# Fitting a minibinder to a helical site on a homeobox protein

The target is a homeobox domain-containing protein from the yeast Naumovozyma, and the sequence used may be one domain of it.

Target sequence: MLLQDSFNETSQDILNSSLSLFKKSLLLKQVYENYLYYRSRSPISKENKLLLENIFQKKPWLNTKEREFVAKSCGMSALQVRVWFINKRMRTKIK

The site lies along helices where leucines and aromatic side chains sit among polar and charged ones. The starting design is a 93-residue helical minibinder.

Starting sequence: MDKILKEIEKALESPITKIQAIILILIILYLLLTSKEDYNTKEASRLISRIAKKAGVDVKLVKEIAKELLKNLKGKEIKIEGDDFKIEIKVKD

Co-folded model of the target and the binder:
């Protein structure tokens, strides 16, 4: 299978959501870009994963400022953080 | 060639499912709708045609998806051409 299993699962969840088709296509493009970036980069550290999961438990949706702050704290791009939260919400079935 | 389009073309060297094909087509259509008019349209068109043929996705479905994406986008036009595959949709200003 060419695409990573986590990408396949997230993209299918996006397709099955109640979002408009245009929003689906936007999110699919963003998730695919992050997949390509992540494929060429090192994985998220164990410390950063724990931090992201702790933040998510308290606040599953971030605004732009919060996303940038979290990205800076984790040494990630704001896009990586956005996609991480999208993926996590889909896995936990939060809309 | 756009980096995303080149990566999608590489993805077609392996088997893909119909669901994966639809996802890739949606990404390409989004790029067509949000990029400048004369940029990469021929390559994007060819890729959509190749993806649909490879996965057995009906041309009518691709047309319906493109129509739906264009509903709220004023002044945009999509033209998709392949061997037996032509879709041209224009959204009024």
């Amino acid at each position: 299978m060419l695409l990573q299993d986590s990408f396949n699962e997230t993209s299918q969840d996006i397709l099955n959501s109640s979002l408009s088709l245009f929003k689906k296509s936007l999110l699919l493009k963003q998730v695919y870009e992050n997949y390509l970036y992540y494929r060429s980069r090192s994985p998220i550290s164990k410390e950063n994963k724990l931090l992201l999961e702790n933040i998510f438990q308290k606040k599953p949706w971030l605004n732009t400022k919060e996303r940038e702050f979290v990205a800076k704290s984790c040494g990630m791009s704001a896009l990586q953080v956005r996609v991480w939260f999208i993926n996590k919400r889909m896995r936990t079935k939060i809309k | 060639m756009d980096k995303i389009l080149k990566e999608i073309e590489k993805a077609l060297e392996s088997p893909i499912t119909k669901i994966q094909a639809i996802i890739l087509i949606l990404i390409i259509l989004y790029l067509l709708l949000t990029s400048k008019e004369d940029y990469n349209t021929k390559e994007a068109s060819r890729l959509i045609s190749r993806i649909a043929k490879k996965a057995g996705v009906d041309v009518k479905l691709v047309k319906e998806i493109a129509k739906e994406l264009l509903k709220n986008l004023k002044g945009k036009e999509i033209k998709i051409e392949g061997d037996d595959f032509k879709i041209e949709i224009k959204v009024k200003d």

All structures and binding effects here are computed estimates that experiments would have to confirm. Each step makes several replacements in the running best, initially the starting design. Replaced residues always belong to the binder.

## The nonpolar contacts and their neighbours

Step 1 changes leucine 26 to phenylalanine and isoleucine 65 to methionine. Leu26, in the binder's second helix, rests against target Leu21, Ser25 and Leu28, while Ile65, in the fourth, grazes target Leu21. Following these replacements, the target is predicted to be bound worse than by the running best. No reliable complex emerges, though a rigid ring may crowd the space that leucine fills.

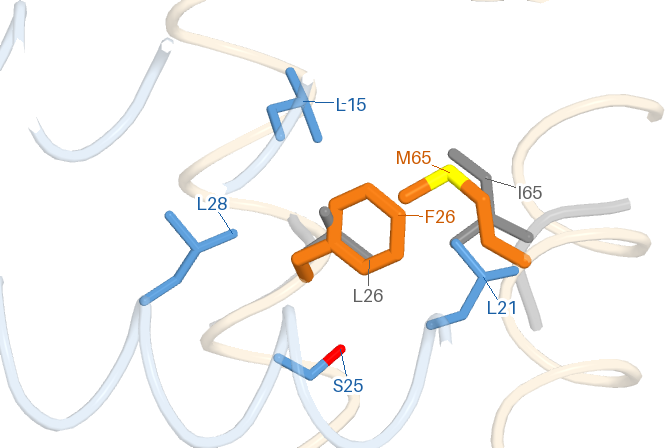
Leucine 26 to phenylalanine and isoleucine 65 to methionine, with old side chains gray, new ones orange, and target Leu15, Leu21, Ser25 and Leu28 blue. The close-ups each come from a single predicted structure, whose polar contacts are dashed; the description keeps to bonds found in a majority of the models.

Step 2 changes isoleucine 8 to alanine, alanine 11 to phenylalanine and isoleucine 65 to glycine. In the first helix, Ile8 contacts target Tyr32 and Ala11 contacts target Leu2; Ile65 grazes target Leu21. When introduced into this binder, the replacements greatly impair predicted binding. The pose becomes uncertain. Trimming Ile8 may sacrifice nonpolar contact, and glycine tends to destabilize helices.

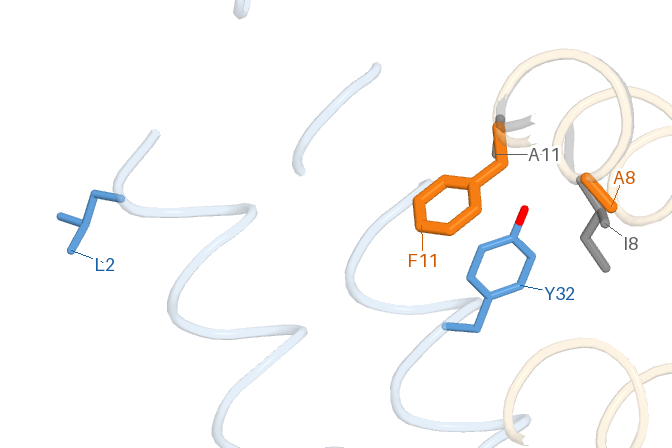
Alanine 11 to phenylalanine and isoleucine 8 to alanine, near target Leu2 and Tyr32.

Step 3 changes glutamate 7 to alanine, leucine 26 to valine and leucine 73 to methionine. Glu7 touches target Leu36 and forms a salt bridge with target Arg39, Leu26 meets target Leu21, Ser25 and Leu28, and the loop residue Leu73 touches target Phe22. In binding the target, the variant is expected to be far inferior to the running best. It has no dependable pose. Alanine cannot pair with arginine, and valine may reach too short a distance.

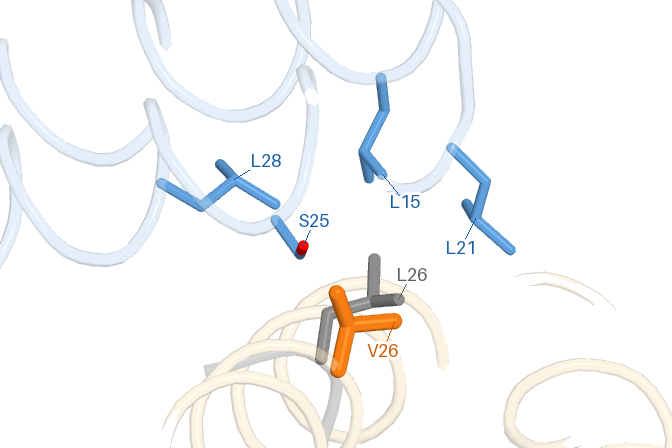
Leucine 26 to valine, overlaid on the earlier pose beside target Leu15, Leu21, Ser25 and Leu28.

Step 4 changes isoleucine 23 to leucine, isoleucine 65 to valine and glutamate 68 to arginine. Ile23 lies against target Ser11, Leu15 and Leu28; the other two border target Leu21. With these in place, the modelled binder badly underperforms the running best. Its placement is unresolved, leaving altered branching and charge reversal as possible causes.

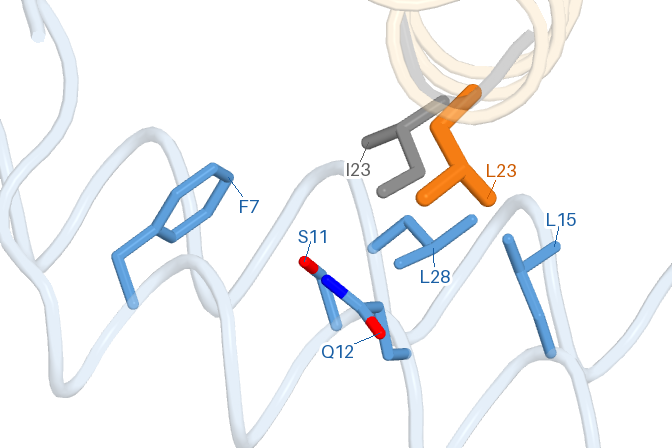
Isoleucine 23 to leucine, overlaid on the earlier pose near target Ser11, Leu15 and Leu28.

## The second helix and the face around target Phe22

Step 5 changes leucine 26 to alanine and tyrosine 30 to glutamine. Leu26 covers target Leu21, Ser25 and Leu28, and Tyr30 spans target Phe22, Ser25, Leu26 and Lys29. The pair sharply weakens predicted affinity. No trustworthy complex results, perhaps because two neighbouring helical turns lose nonpolar surface at once.

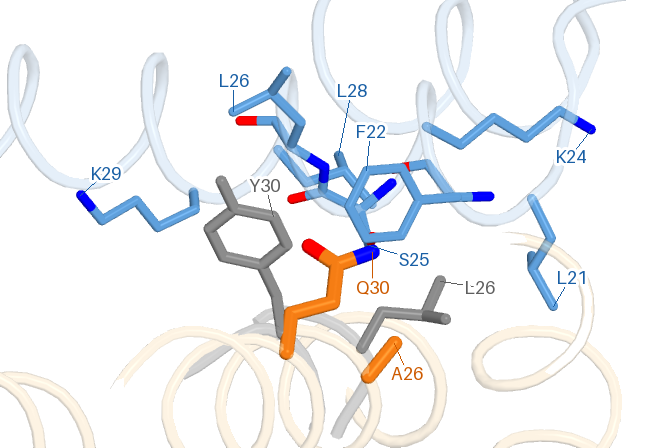
Tyrosine 30 to glutamine and leucine 26 to alanine, overlaid on the earlier pose near target Leu21, Phe22, Ser25 and Lys29.

Step 6 changes isoleucine 19 to lysine and tyrosine 30 to histidine. Ile19 touches target Gln12, and Tyr30 spans target Phe22, Ser25, Leu26 and Lys29. Predicted binding by this variant surpasses that of the running best, and both replacements carry forward. His30 keeps tyrosine's partners and adds a hydrogen bond to target Ser25, while Lys19 and binder Ile22 contact target Leu15. A compact polar ring may suit this mixed surface, although the gain could come from either replacement.

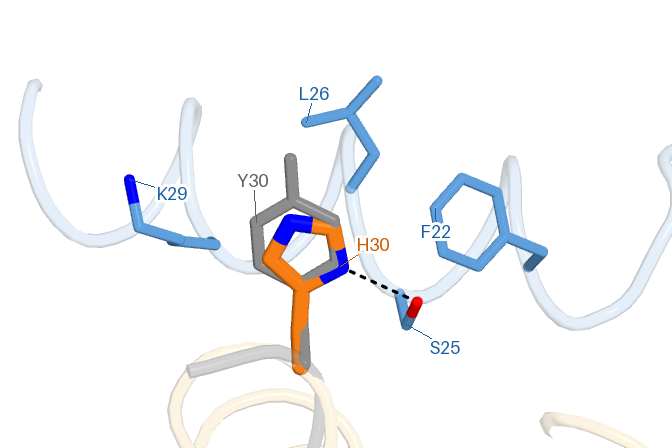
Tyrosine 30 to histidine, beside target Phe22, Ser25, Leu26 and Lys29.

Step 7 changes isoleucine 27 to valine and leucine 73 to arginine. Ile27 contacts target Leu28, Lys29 and Tyr32, and Leu73 contacts target Phe22. Following these replacements, the target is predicted to be bound about as well as by the running best, which stays unchanged. Val27 loses target Tyr32, but binder Leu24 picks it up, possibly compensating. Arg73 still reaches target Phe22, presumably through its hydrocarbon stem.

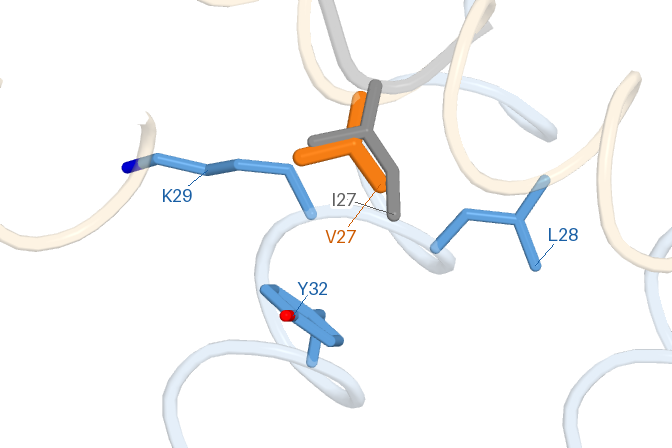
Isoleucine 27 to valine, beside target Leu28, Lys29 and Tyr32.

Step 8 changes alanine 52 to methionine, leucine 69 to valine and aspartate 83 to glutamate. Only Leu69, in the fourth helix, steadily touches the target, at Leu21 and Phe22. Introduced together, the replacements improve predicted binding and join the running best. Val69 keeps both partners, while Met52 and Glu83 make no steady contact. Binder Ile65 settles against target Leu21 as binder Ile22 leaves target Leu15. These small shifts do not clearly explain the gain.

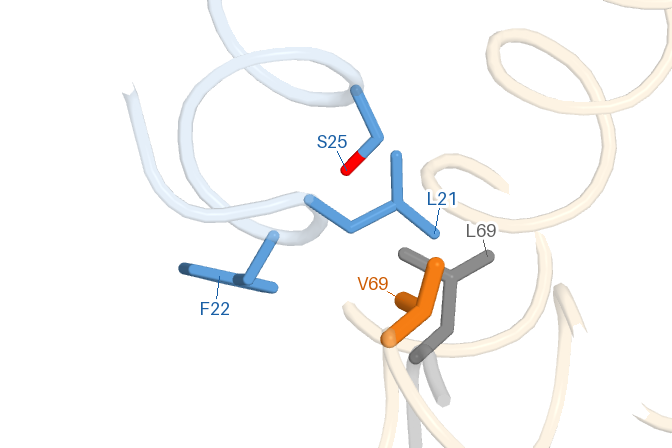
Leucine 69 to valine, near target Leu21, Phe22 and Ser25.

Step 9 changes lysine 19 to arginine and isoleucine 27 to leucine. Lys19 touches target Leu15, and Ile27 touches target Leu28, Lys29 and Tyr32. The variant is expected to be far inferior to the running best as a binder, and no pose is convincing. Position 27 may prefer branching next to the backbone, which isoleucine and valine share, but Arg19 could equally be responsible.

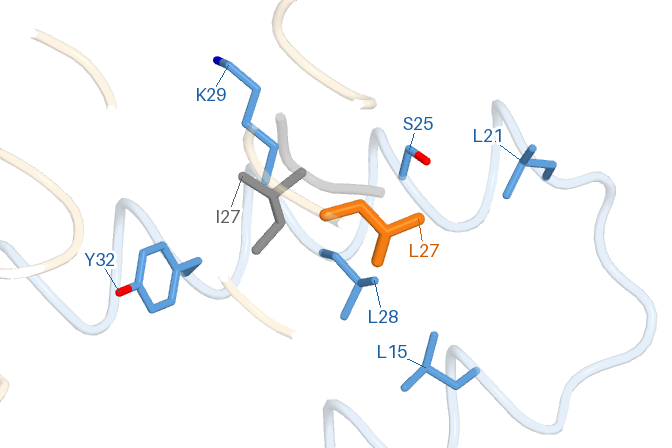
Isoleucine 27 to leucine, near target Leu28, Lys29 and Tyr32.

## The rim and the groove beside target Lys29

Step 10 changes leucine 32 to valine, leucine 61 to phenylalanine and asparagine 72 to glutamate. None steadily touches the target. With these in place, predicted binding falls far short of the running best. Yet Glu72 gains a hydrogen bond to target Ser20 and contact with target Phe22, and binder Ile22 regains target Leu15. The contacts do not explain the loss; Val32 and Phe61, still off the interface, may disturb the binder's own packing.

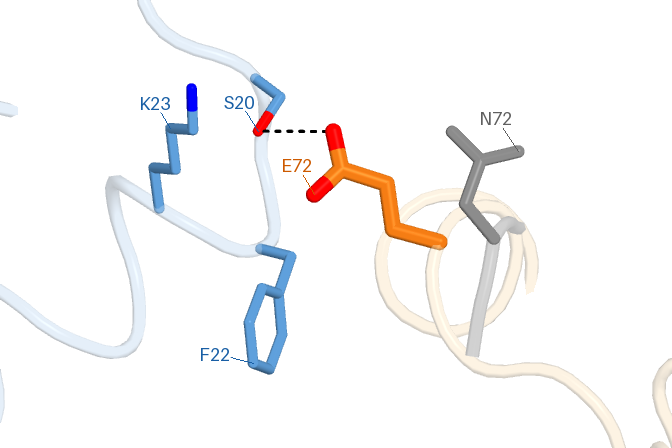
Asparagine 72 to glutamate, near target Ser20, Phe22 and Lys23.

Step 11 changes proline 15 to isoleucine, isoleucine 22 to tyrosine and isoleucine 27 to tyrosine. Pro15 sits in a loop without steady target contact, Ile22 brushes target Leu15, and Ile27 meets target Leu28, Lys29 and Tyr32. The combination greatly weakens predicted affinity and leaves the pose undetermined. Two large rings may overfill the interface, and losing proline may loosen the loop.

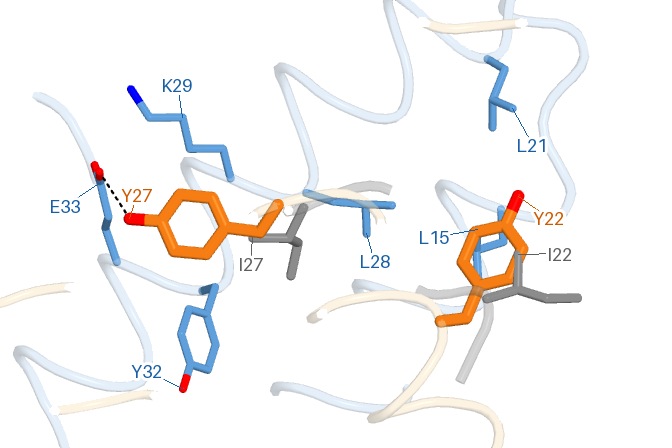
Isoleucine 27 to tyrosine and isoleucine 22 to tyrosine, near target Leu15, Leu28, Lys29 and Tyr32.

Step 12 changes leucine 24 to tyrosine, leucine 31 to glutamate and isoleucine 65 to leucine. The old residues touch target Leu2, Lys29 and Leu21, respectively. Modelled binding by this variant exceeds that of the running best, so all three carry forward. Tyr24 lies against target Tyr32, Glu31 forms a salt bridge with target Lys29, and Leu65 keeps target Leu21. Binder Thr34 also hydrogen-bonds to target Lys29, and binder Ile22 returns to target Leu15, though Val69 loses target Phe22. Charge pairing and aromatic contact plausibly help, but their shares cannot be separated.

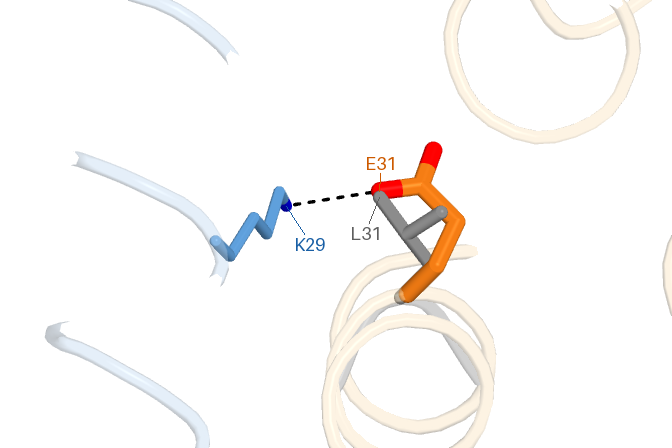
Leucine 31 to glutamate beside target Lys29, with the old binder overlaid on the new pose.

## The flanks and centre of the helical face

Step 13 changes isoleucine 4 to tryptophan and glutamate 7 to valine. Ile4 contacts target Lys29, Tyr32 and Glu33; Glu7 contacts target Tyr32 and Leu36 and pairs with target Arg39. Following these replacements, the target is predicted to be bound far worse than by the running best. No credible pose remains. As in step 3, the acid facing the arginine is gone, and tryptophan may also be too bulky.

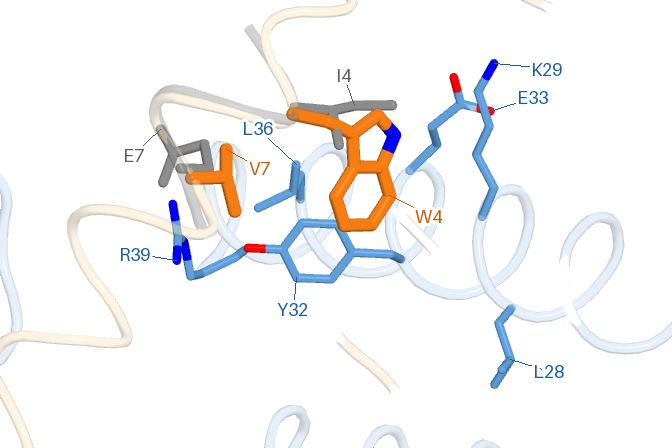
Isoleucine 4 to tryptophan and glutamate 7 to valine, overlaid on the earlier pose near target Tyr32, Glu33, Leu36 and Arg39.

Step 14 changes isoleucine 23 to alanine and histidine 30 to alanine. Ile23 touches target Ser11, Gln12, Leu15 and Leu28, while His30 touches target Phe22, Leu26 and Lys29 and hydrogen-bonds to target Ser25. The replacements have little effect on predicted binding and are not kept. Ala23 retains only target Leu28, and Ala30 loses target Phe22 and the hydrogen bond. Binder Ile22 and Leu33 also lose contacts, but Lys19, Gln20 and Glu31 gain ones with target Gln12, Asn8 and Lys29, respectively, perhaps compensating. Neither original side chain appears indispensable.

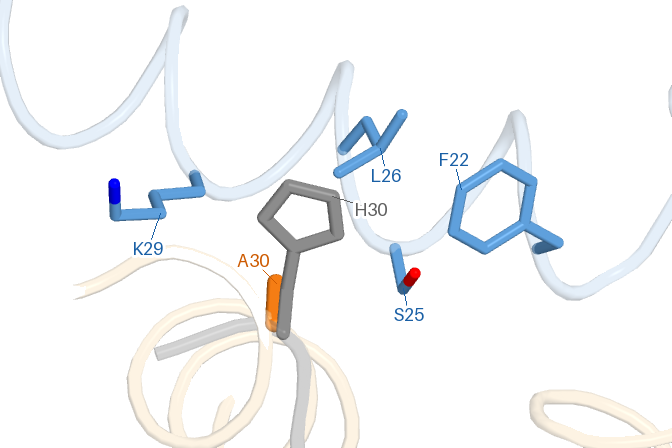
Histidine 30 to alanine, beside target Phe22, Ser25, Leu26 and Lys29.

Step 15 changes lysine 19 to tyrosine, histidine 30 to leucine and leucine 65 to isoleucine. Lys19 touches target Leu15, His30 spans target Phe22, Ser25, Leu26 and Lys29, and Leu65 touches target Leu21. As a binder, the variant is expected to be far inferior to the running best. Tyr19 and Ile65 keep their partners. Leu30 loses target Phe22 and the bond to target Ser25, but so did alanine without harm. More telling, perhaps, binder Ile27 and Thr34 lose target Lys29, and Glu31 lies near the like-charged target Glu33.

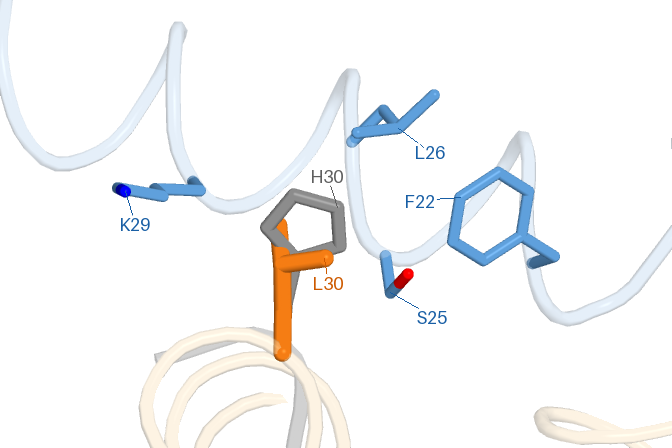
Histidine 30 to leucine, beside target Phe22, Ser25, Leu26 and Lys29.

Step 16 changes glutamate 13 to methionine, leucine 65 to glutamate and leucine 73 to serine. Glu13 has no steady target contact, Leu65 touches target Leu21, and Leu73 touches target Phe22. With these in place, the modelled binder greatly underperforms the running best. Met13 stays off the interface, Glu65 puts a charge against target Leu21, and Ser73 loses target Phe22. This nonpolar patch probably ends up poorly covered.

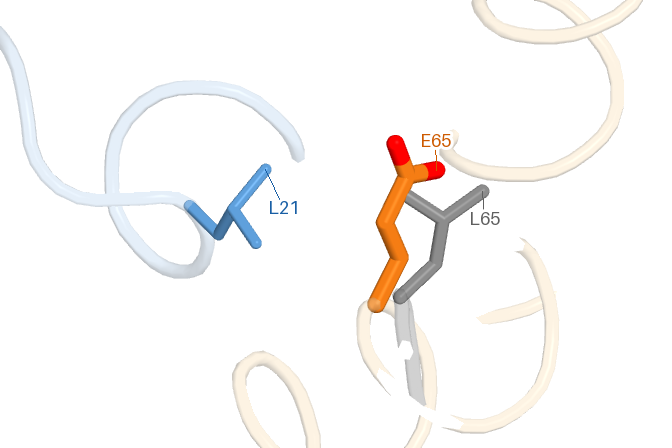
Leucine 65 to glutamate, beside target Leu21.

## What the target wants

The overall best is the step 12 design, combining the replacements of steps 6, 8 and 12. It is predicted to bind far better than the start, with a confidently modelled interface.

Final sequence: MDKILKEIEKALESPITKKQAIIYILIILHELLTSKEDYNTKEASRLISRIMKKAGVDVKLVKELAKEVLKNLKGKEIKIEGEDFKIEIKVKD

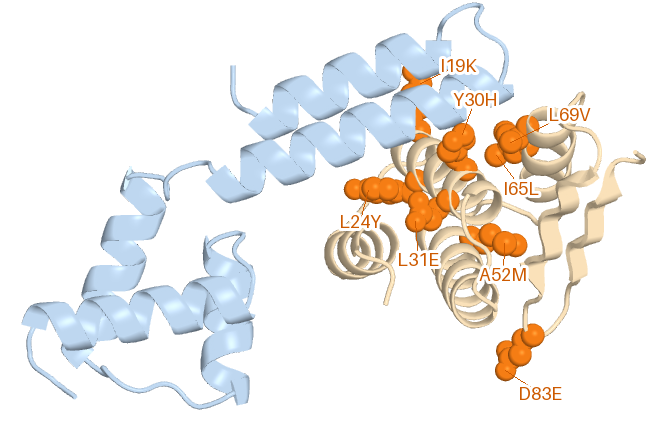
The final complex, with the target pale blue, the binder pale orange and side chains that differ from the start as orange spheres.

The predictions favor a second helix with medium-sized nonpolar side chains against target Leu28: leucine at binder position 26 and isoleucine or valine at 27. Binder Ile4, Ile8 and Tyr24 cover target Tyr32. Nonpolar residues at 65 and 69 cover target Leu21, and a long side chain at 73 reaches target Phe22. Around these, the favored partners are Glu7 for target Arg39, Glu31 and Thr34 for target Lys29, and Lys19 along target Leu15. Histidine suits position 30 and isoleucine position 23, although alanines are tolerated there together.

The predictions disfavor variants that remove the acid at 7, resize Leu26, put large rings at 4, 22 or 27, or place charge at 65 while shortening 73. Because replacements always come in groups, these preferences remain inferences.